A nanobody against a DUF721 domain-containing protein from Burkholderiales

Target sequence: MSEGLARLGWLLQESNRRLALVSPCLPGALKRFVQAGTLDEDGWTLLASNAAVAAKLRQLHPRLEQMLVEAGLQPSRVRIKVLSPRA

Starting nanobody, numbered sequentially rather than by an antibody scheme: EVQLVESGGGLVQAGGSLRLFCAASGFTLSDYWAAWLRQAPGKRREWVALIWPGGGTQYADSVKDRFTISRDNAKNTVSLQMNSLKPEDTAIYFCARGRGSSDILWGQGTQVTVSS

Predicted complex (target, then binder):
């Protein structure tokens, strides 16, 4: 894989790795309503299908970040964003 | 059938603009990340732009501020707006989508040629 493809592969792998690591603390019913998103120097985005799912994720937020810290991942900050339908 | 089809390539003068389209069929593109990559003659394929589910975008340094990736969920397409084109942007441009680092689907590519 070229260096350009390696960068894309790394972004994809590391974002989805974080989703896999936090997935066990999610209620099974929520798992299909969350997705991995942007990974940058400041943190990682966990996407919620709607505001109700996001509210439940925010209740879990300290546990989500703790799981990343326990896995030794940097950055360990988690941003929760709602996927909004566009008008 | 599951496929991606690129379009919008062509010949354009340096400094010009071009918009590429990637149409998805057989699946809902917004459930996946989508990306543009390119391959110039004699060179390795390189990543250009990425759009995540939820709309976050990331770009290669060489195209940052000149290219914009976007998605149209109603048309099930992803597009690449290319501005301030340079001869070194000449390449075959490929669309890809996937989930994680696997399940990657590639298009056949569309040629972009930038003349001086």
């Amino acid at each position: 894989m070229s260096e350009g493809l390696a960068r894309l592969g790394w972004l994809l792998q590391e974002s989805n790795r974080r989703l896999a690591l936090v997935s066990p603390c999610l209620p099974g019913a929520l798992k299909r309503f969350v997705q991995a998103g942007t990974l940058d120097e400041d943190g990682w985005t966990l996407l919620a299908s709607n505001a109700a799912v996001a509210a439940k994720l925010r209740q879990l937020h300290p546990r989500l970040e703790q799981m990343l810290v326990e896995a030794g991942l940097q950055p360990s900050r988690v941003r929760i964003k709602v996927l909004s339908p566009r008008a | 059938e599951v496929q991606l089809v690129e379009s919008g390539g062509g010949l354009v003068q340096a400094g010009g603009s071009l918009r590429l389209f990637c149409a998805a069929s057989g699946f809902t593109l917004s459930d996946y990340w989508a990306a543009w990559l390119r391959q110039a003659p004699g060179k390795r394929r390189e990543w250009v732009a990425l759009i995540w589910p939820g709309g976050g975008t990331q770009y290669a340094d060489s195209v940052k501020d000149r290219f914009t990736i976007s998605r149209d969920n109603a048309k099930n397409t992803v597009s690449l707006q290319m501005n301030s084109l340079k001869p070194e942007d000449t390449a075959i441009y490929f669309c890809a989508r996937g989930r994680g680092s696997s399940d990657i689907l590639w298009g056949q590519g569309t040629q972009v040629t930038v003349s001086s």

Every structure and outcome here comes from computer prediction, and none has been measured in an experiment.

Design 1. We begin with W33I/W52L. The nanobody's Trp33, in CDR1, rests on Leu12 of a target helix, while Trp52, in CDR2, spans the target's Leu11, Leu12 and Ser15 and the strand residues Gly37 and Thr38. Predicted binding is much weaker. The variant has no reliable placement on the target, perhaps because smaller aliphatic side chains cannot cover the same surface as two indole rings.

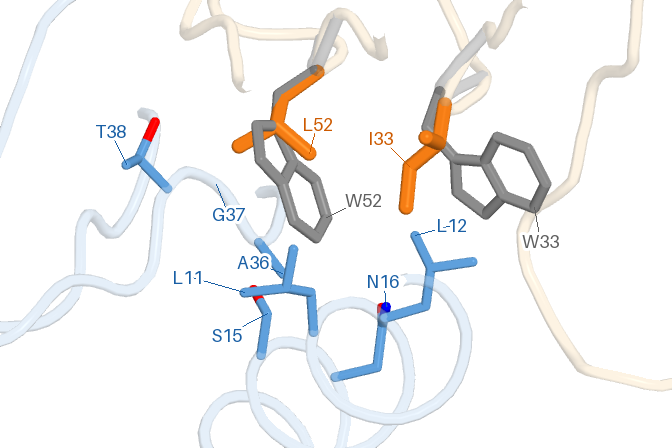
W33I/W52L laid onto the parent's pose near target Leu11, Leu12, Ser15 and Thr38, with old side chains gray, new ones orange and target residues blue. In every panel, a dashed line is a polar contact in that particular model; the text counts only contacts that most of the models share.

Design 2. W33Y/G54N replaces that same Trp33 along with Gly54, a CDR2 residue that only grazes the target's Leu47 and Leu83. The pair is predicted to destabilize the complex severely. No convincing pose emerges. Tyrosine may suit the leucine surface less well than tryptophan, but either swap could be responsible.

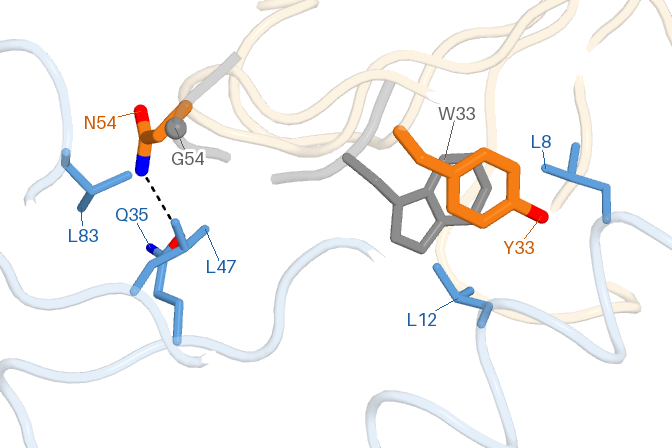
W33Y/G54N with target Leu8, Leu12, Gln35, Leu47 and Leu83.

Design 3. Now take W52Y alone, at the residue that bridges the target's helix and strand. The modelled interaction gets weaker, and the pose becomes uncertain. Since tyrosine is still aromatic, the likely lesson is that this site needs the breadth of tryptophan's fused rings.

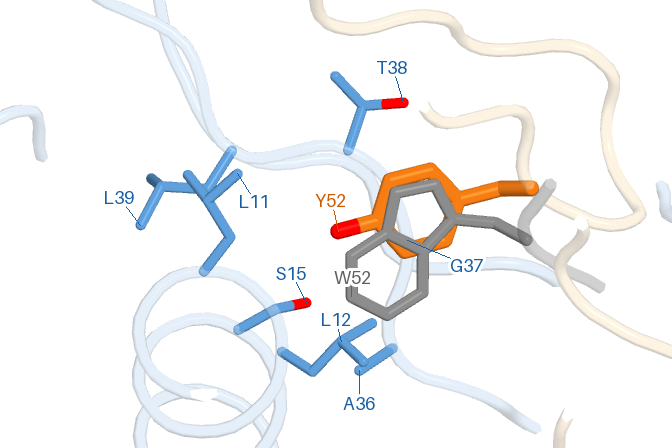
W52Y with target Leu11, Leu12, Ser15, Gly37 and Thr38.

Design 4. W52Y/G56A repeats that swap and adds a methyl group at Gly56, which lightly touches the target's Thr38 from CDR2. This is expected to be a far weaker binder than the parent sequence. Again there is no dependable pose. The loss exceeds that of W52Y alone, suggesting that even alanine crowds position 56 or disturbs the loop.

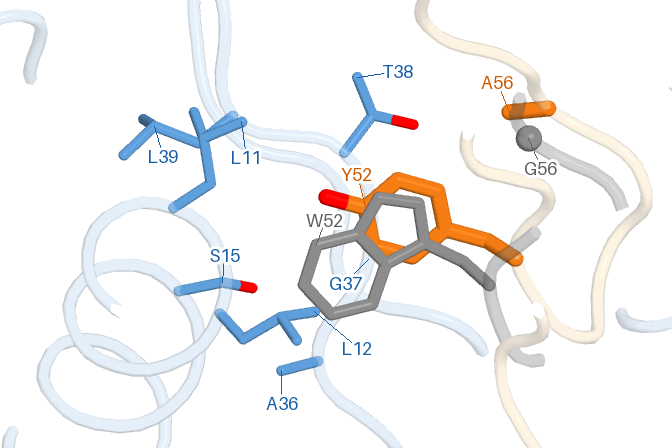
W52Y/G56A with target Leu11, Leu12, Gly37, Thr38 and Leu39.

Design 5. G56R/G100D puts charges in place of two glycines: Gly56, beside target Thr38, and Gly100 in CDR3, which skims target Leu12 and Asn16. The combination is computed to be highly unfavorable. Without a trustworthy pose we can only guess why, though arginine's bulk and a carboxylate near leucine are both plausible costs.

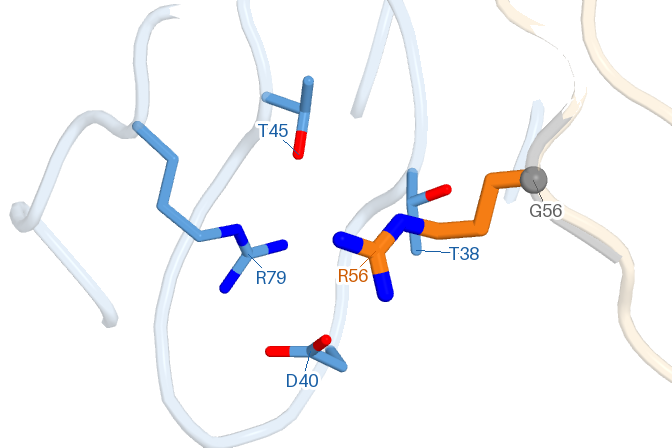
G56R laid onto the parent's pose near target Thr38, Asp40, Thr45 and Arg79.

Design 6. L50F changes a CDR2 leucine that sits against Leu8 and Leu12 on the target helix. Predicted binding is far weaker, and the nanobody no longer settles into a clear position. Phenylalanine is hydrophobic too, so shape is the probable cause: a rigid ring may not fit where a branched chain does.

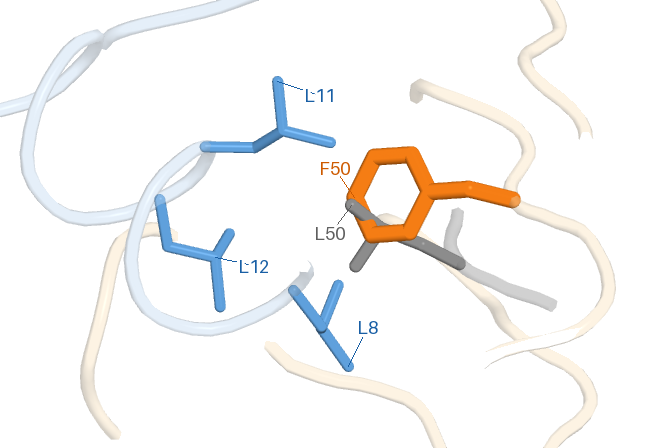
L50F with target Leu8, Leu11 and Leu12.

Design 7. L50E/G56V alters that same leucine contact together with the glycine next to target Thr38. The modelled interaction gets much weaker, with no credible pose. Burying glutamate among leucines would be costly, and valine may crowd position 56, but we cannot separate the effects. So far the starting nanobody remains the parent sequence.

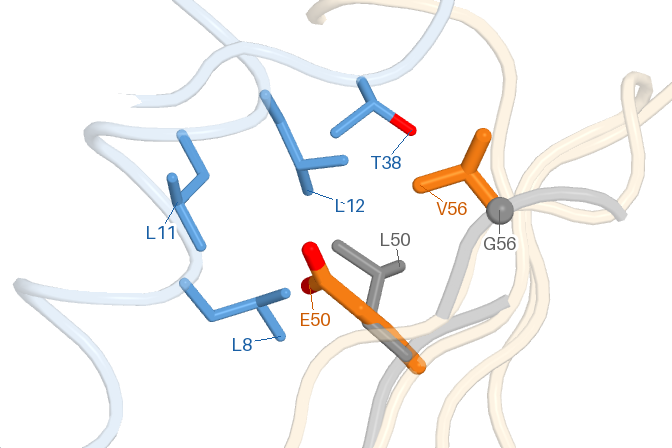
L50E/G56V laid onto the parent's pose near target Leu8, Leu11, Leu12 and Thr38.

Design 8. S30R lengthens a CDR1 residue that makes no consistent contact with the target. This swap is predicted to stabilize the complex. Arg30 reaches the target's C-terminal tail, hydrogen-bonding to the backbone of Ser84 and packing against Arg86. Those contacts apparently outweigh having two positive charges close together. We carry S30R forward.

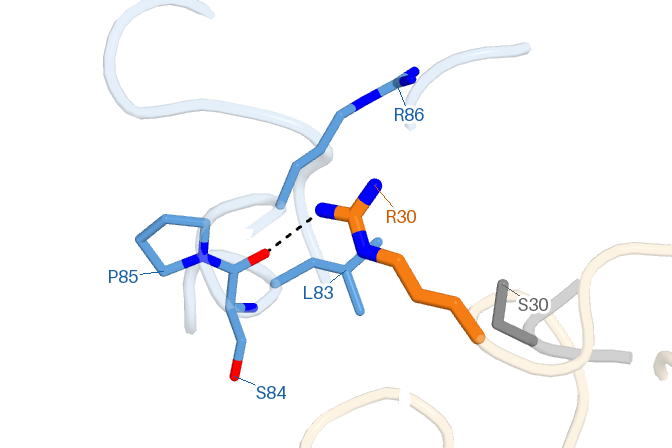
S30R with target Leu83, Ser84, Pro85 and Arg86.

Design 9. Next comes G54D/Q58N, both in CDR2. Gly54 brushes the target's Leu47 and Leu83, while Gln58 lies against target Leu11 and hydrogen-bonds to the backbone of Leu39. The modelled interaction gets much stronger. Asp54 hydrogen-bonds to the side chains of target Thr38 and Thr45 and to the Thr38 backbone, and packs against Thr45 and Leu47. Asn58 keeps both of glutamine's contacts. Nearby, the nanobody's Gly56 gains a backbone hydrogen bond to Thr38, and Leu50 picks up Leu11. A short carboxylate suits threonine hydroxyls, making this network a likely reason, although the swaps arrive together. Both join the parent sequence.

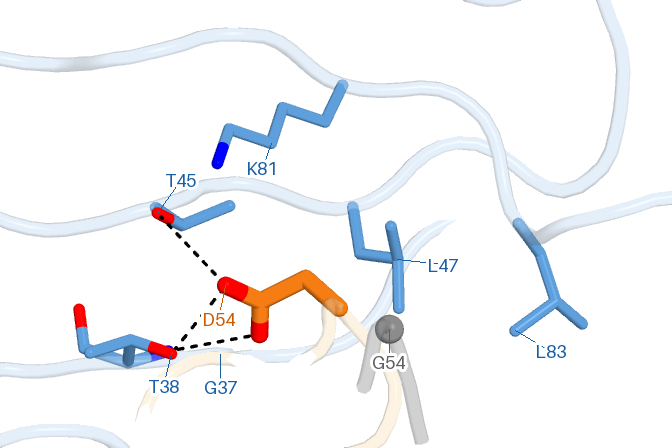
G54D with target Thr38, Thr45, Leu47 and Lys81.

Design 10. In P53G/N58Y, we replace a CDR2 proline that rests on target Leu47, and the asparagine that contacts target Leu11 and Leu39. The result is expected to be a much weaker binder. Gly53 makes only glancing contacts. Tyr58 keeps the old contacts and adds target Leu8, but the pose shifts. In the framework, Trp47 trades target Arg7 and Leu11 for Leu12, Leu37 loses target Leu5, and Glu46 picks it up. The bulky ring or a looser loop may be displacing the nanobody along the helix.

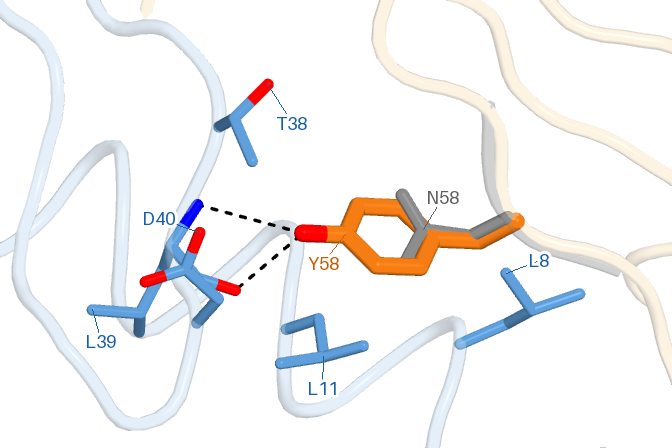
N58Y, with the parent laid onto the new pose, near target Leu8, Leu11, Thr38 and Leu39.

Design 11. W52T/G56T places threonines at the bridging tryptophan and at the glycine whose backbone now bonds to target Thr38. These swaps are predicted to destabilize the complex greatly, and no reliable pose survives. Probably one threonine is too small for its site, the other too large, or both.

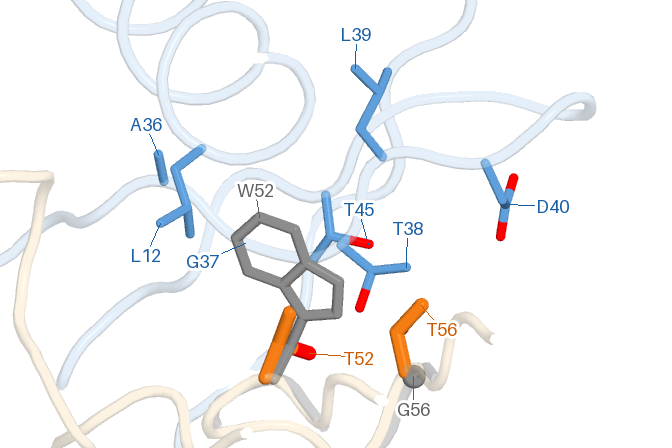
W52T/G56T laid onto the parent's pose near target Leu12, Gly37, Thr38 and Thr45.

Design 12. R30S/D54G restores two starting residues. In the parent sequence, Arg30 contacts the target's Leu83, Ser84 and Arg86, and Asp54 bonds to its Thr38 and Thr45. Predicted binding becomes much weaker. Ser30 has no lasting contact, and Gly54 has only faint ones. Backbone hydrogen bonds from the nanobody's Asp31 to target Gln35 and from Gly56 to Thr38 also disappear. Asn58 is still present, so it evidently cannot make up for these two side chains, which seem to steady their neighbors too.

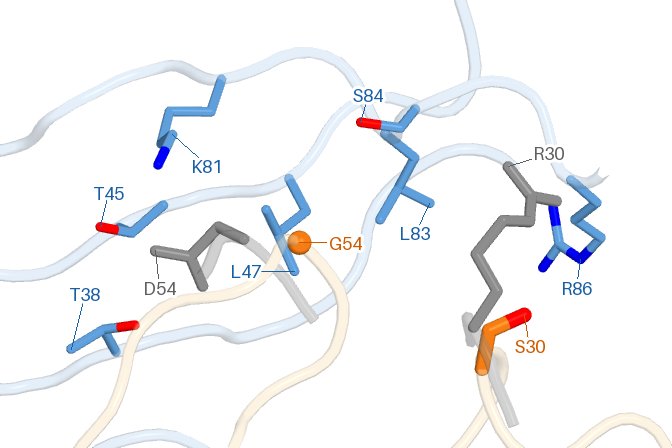
R30S/D54G with target Thr38, Thr45, Leu47, Leu83, Ser84 and Arg86.

Design 13. Y59W/G100Y enlarges Tyr59, a CDR2 residue with no regular target contact, and Gly100, at the fringe of target Leu12 and Asn16. The change is computed to be unfavorable. Trp59 still makes no stable contact and Tyr100 still only grazes the helix, so the contacts do not explain the loss.

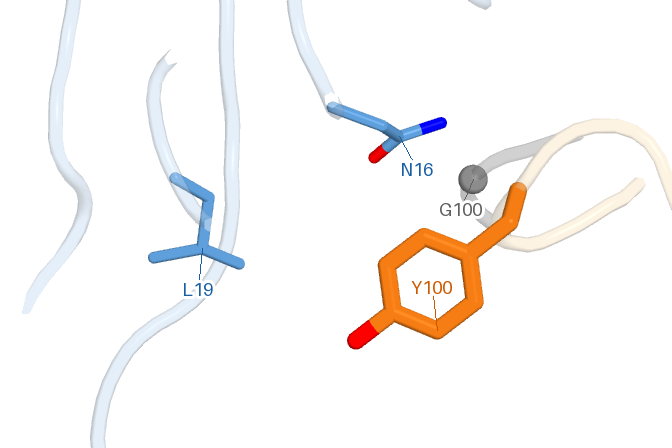
G100Y with target Asn16 and Leu19.

Design 14. D31G/P53A trims two residues. Asp31, in CDR1, hydrogen-bonds to target Gln35 through its own backbone, and Pro53 packs against target Leu47. This design is expected to be a stronger binder. Gly31 keeps the hydrogen bond, which needs no side chain, while Ala53 only brushes target Gln35, Leu47 and Leu83. Neither position gains a firm contact to explain the result, though removing a charge or relaxing the loops could help. Both swaps enter the parent sequence.

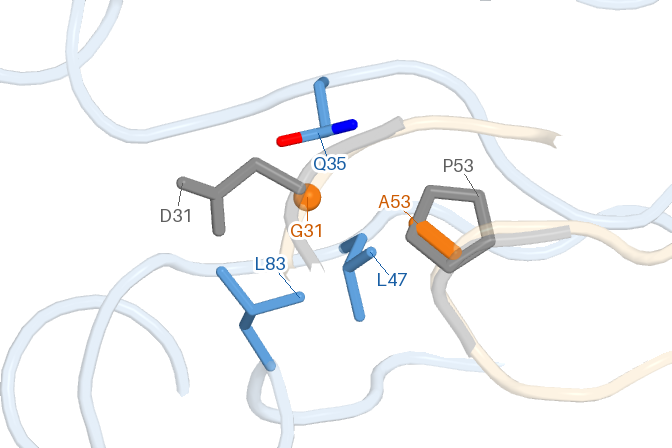
D31G/P53A with target Gln35, Leu47 and Leu83.

Design 15. With R30A/S101H, we change Arg30, now lying against target Leu83 and Pro85 and bonded to the Ser84 backbone, and Ser101, a CDR3 residue just touching target Asn16. The modelled interaction gets weaker. His101 packs against Asn16, but Ala30 loses hold of the tail, and the nanobody's Asp54 loses its bond to target Thr45. The missing arginine is a likely cause, though histidine may contribute.

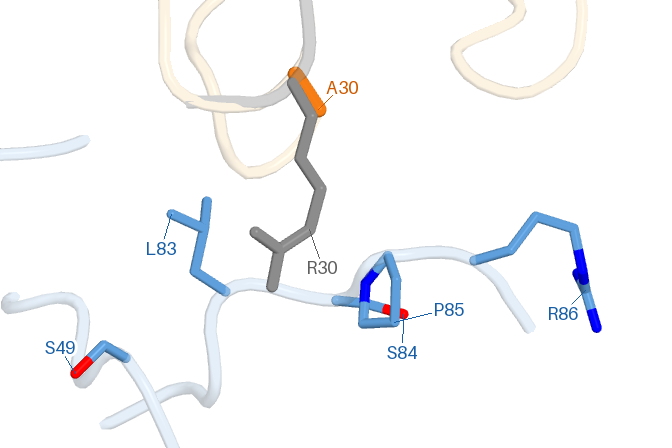
R30A with target Leu83, Ser84, Pro85 and Arg86.

Design 16. W52Q/G56L returns to the tryptophan between the target's helix and strand and the glycine bonded to its Thr38. The pair is computed to be strongly unfavorable, leaving the pose unresolved. Flexible, polar glutamine is probably a poor substitute for an indole, and leucine may block the close approach to the strand.

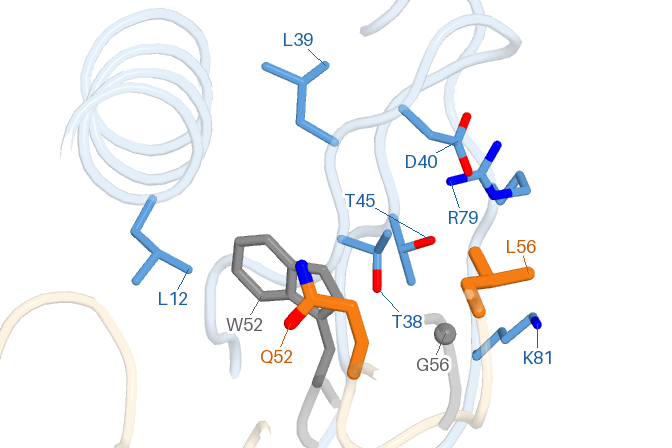
W52Q/G56L with target Leu12, Thr38, Leu39 and Thr45.

Design 17. G100N, on its own, adds an amide to the CDR3 glycine that skims target Leu12 and Asn16. Predicted binding is essentially unchanged. Asn100 packs against target Gln35, while the framework's Leu37 loses target Leu5, and the two effects may cancel. We keep the parent sequence, with Gly100.

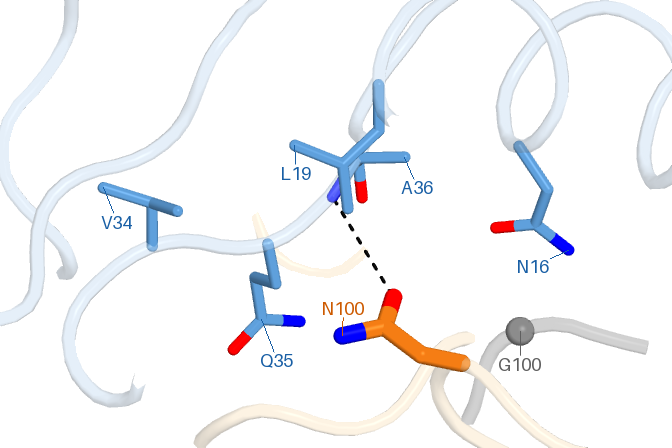
G100N with target Asn16, Leu19 and Gln35.

Design 18. R30S/G31D puts CDR1 back as it began, replacing the arginine on the target's tail and the glycine whose backbone bonds to target Gln35. This is predicted to destabilize the complex substantially. Ser30 only grazes target Leu83. Asp31 keeps the Gln35 bond and packs against Leu83, but the nanobody's Asn58 loses its bond to the target's Leu39 backbone. Losing the tail contact and setting a charge against leucine could both matter.

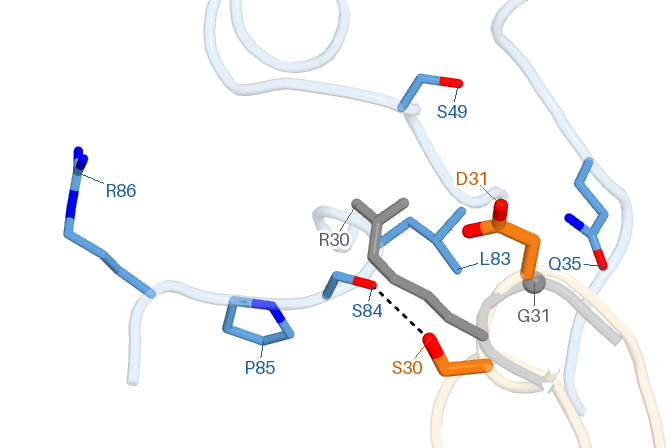
R30S/G31D with target Gln35, Leu83, Ser84, Pro85 and Arg86.

The best design overall is design 14, which carries S30R/D31G/P53A/G54D/Q58N. Its modelled pose is confident, and its predicted binding is much stronger than that of the starting nanobody.

Final sequence: EVQLVESGGGLVQAGGSLRLFCAASGFTLRGYWAAWLRQAPGKRREWVALIWADGGTNYADSVKDRFTISRDNAKNTVSLQMNSLKPEDTAIYFCARGRGSSDILWGQGTQVTVSS

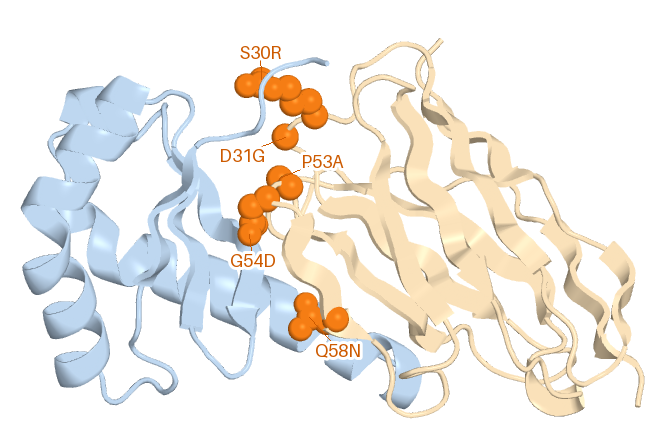
The whole final complex, with the target pale blue, the nanobody pale orange and the side chains that differ from the start as orange spheres.

So what does this target want? Along its helix of Leu5, Leu8, Leu11 and Leu12, the predictions favor a closely fitted hydrophobic surface. The nanobody supplies this with Trp33, Leu50 and Trp52, supported by framework Leu37 and Trp47, which are never varied here. Single swaps make the clearest case for tryptophan at 52 and leucine at 50, while the case for Trp33 rests on paired swaps.

Along the target's strands, the predictions favor small residues and hydrogen bonds: Asp54 for Thr38 and Thr45, Gly56 for Thr38, and Asn58 for the Leu39 backbone. Gly31, bonded to target Gln35, and Ala53 are favored as a pair. At the target's tail, the preferred residue is Arg30, long enough to reach the Ser84 backbone.

The same predictions argue against shrinking either CDR tryptophan, putting a ring or a charge at 50, or shortening Arg30. Every design with a side chain at 56 is predicted to bind much more weakly, though each carries a second swap, and the same caution applies to tyrosine at 58. None of the CDR3 swaps tried comes with a predicted gain.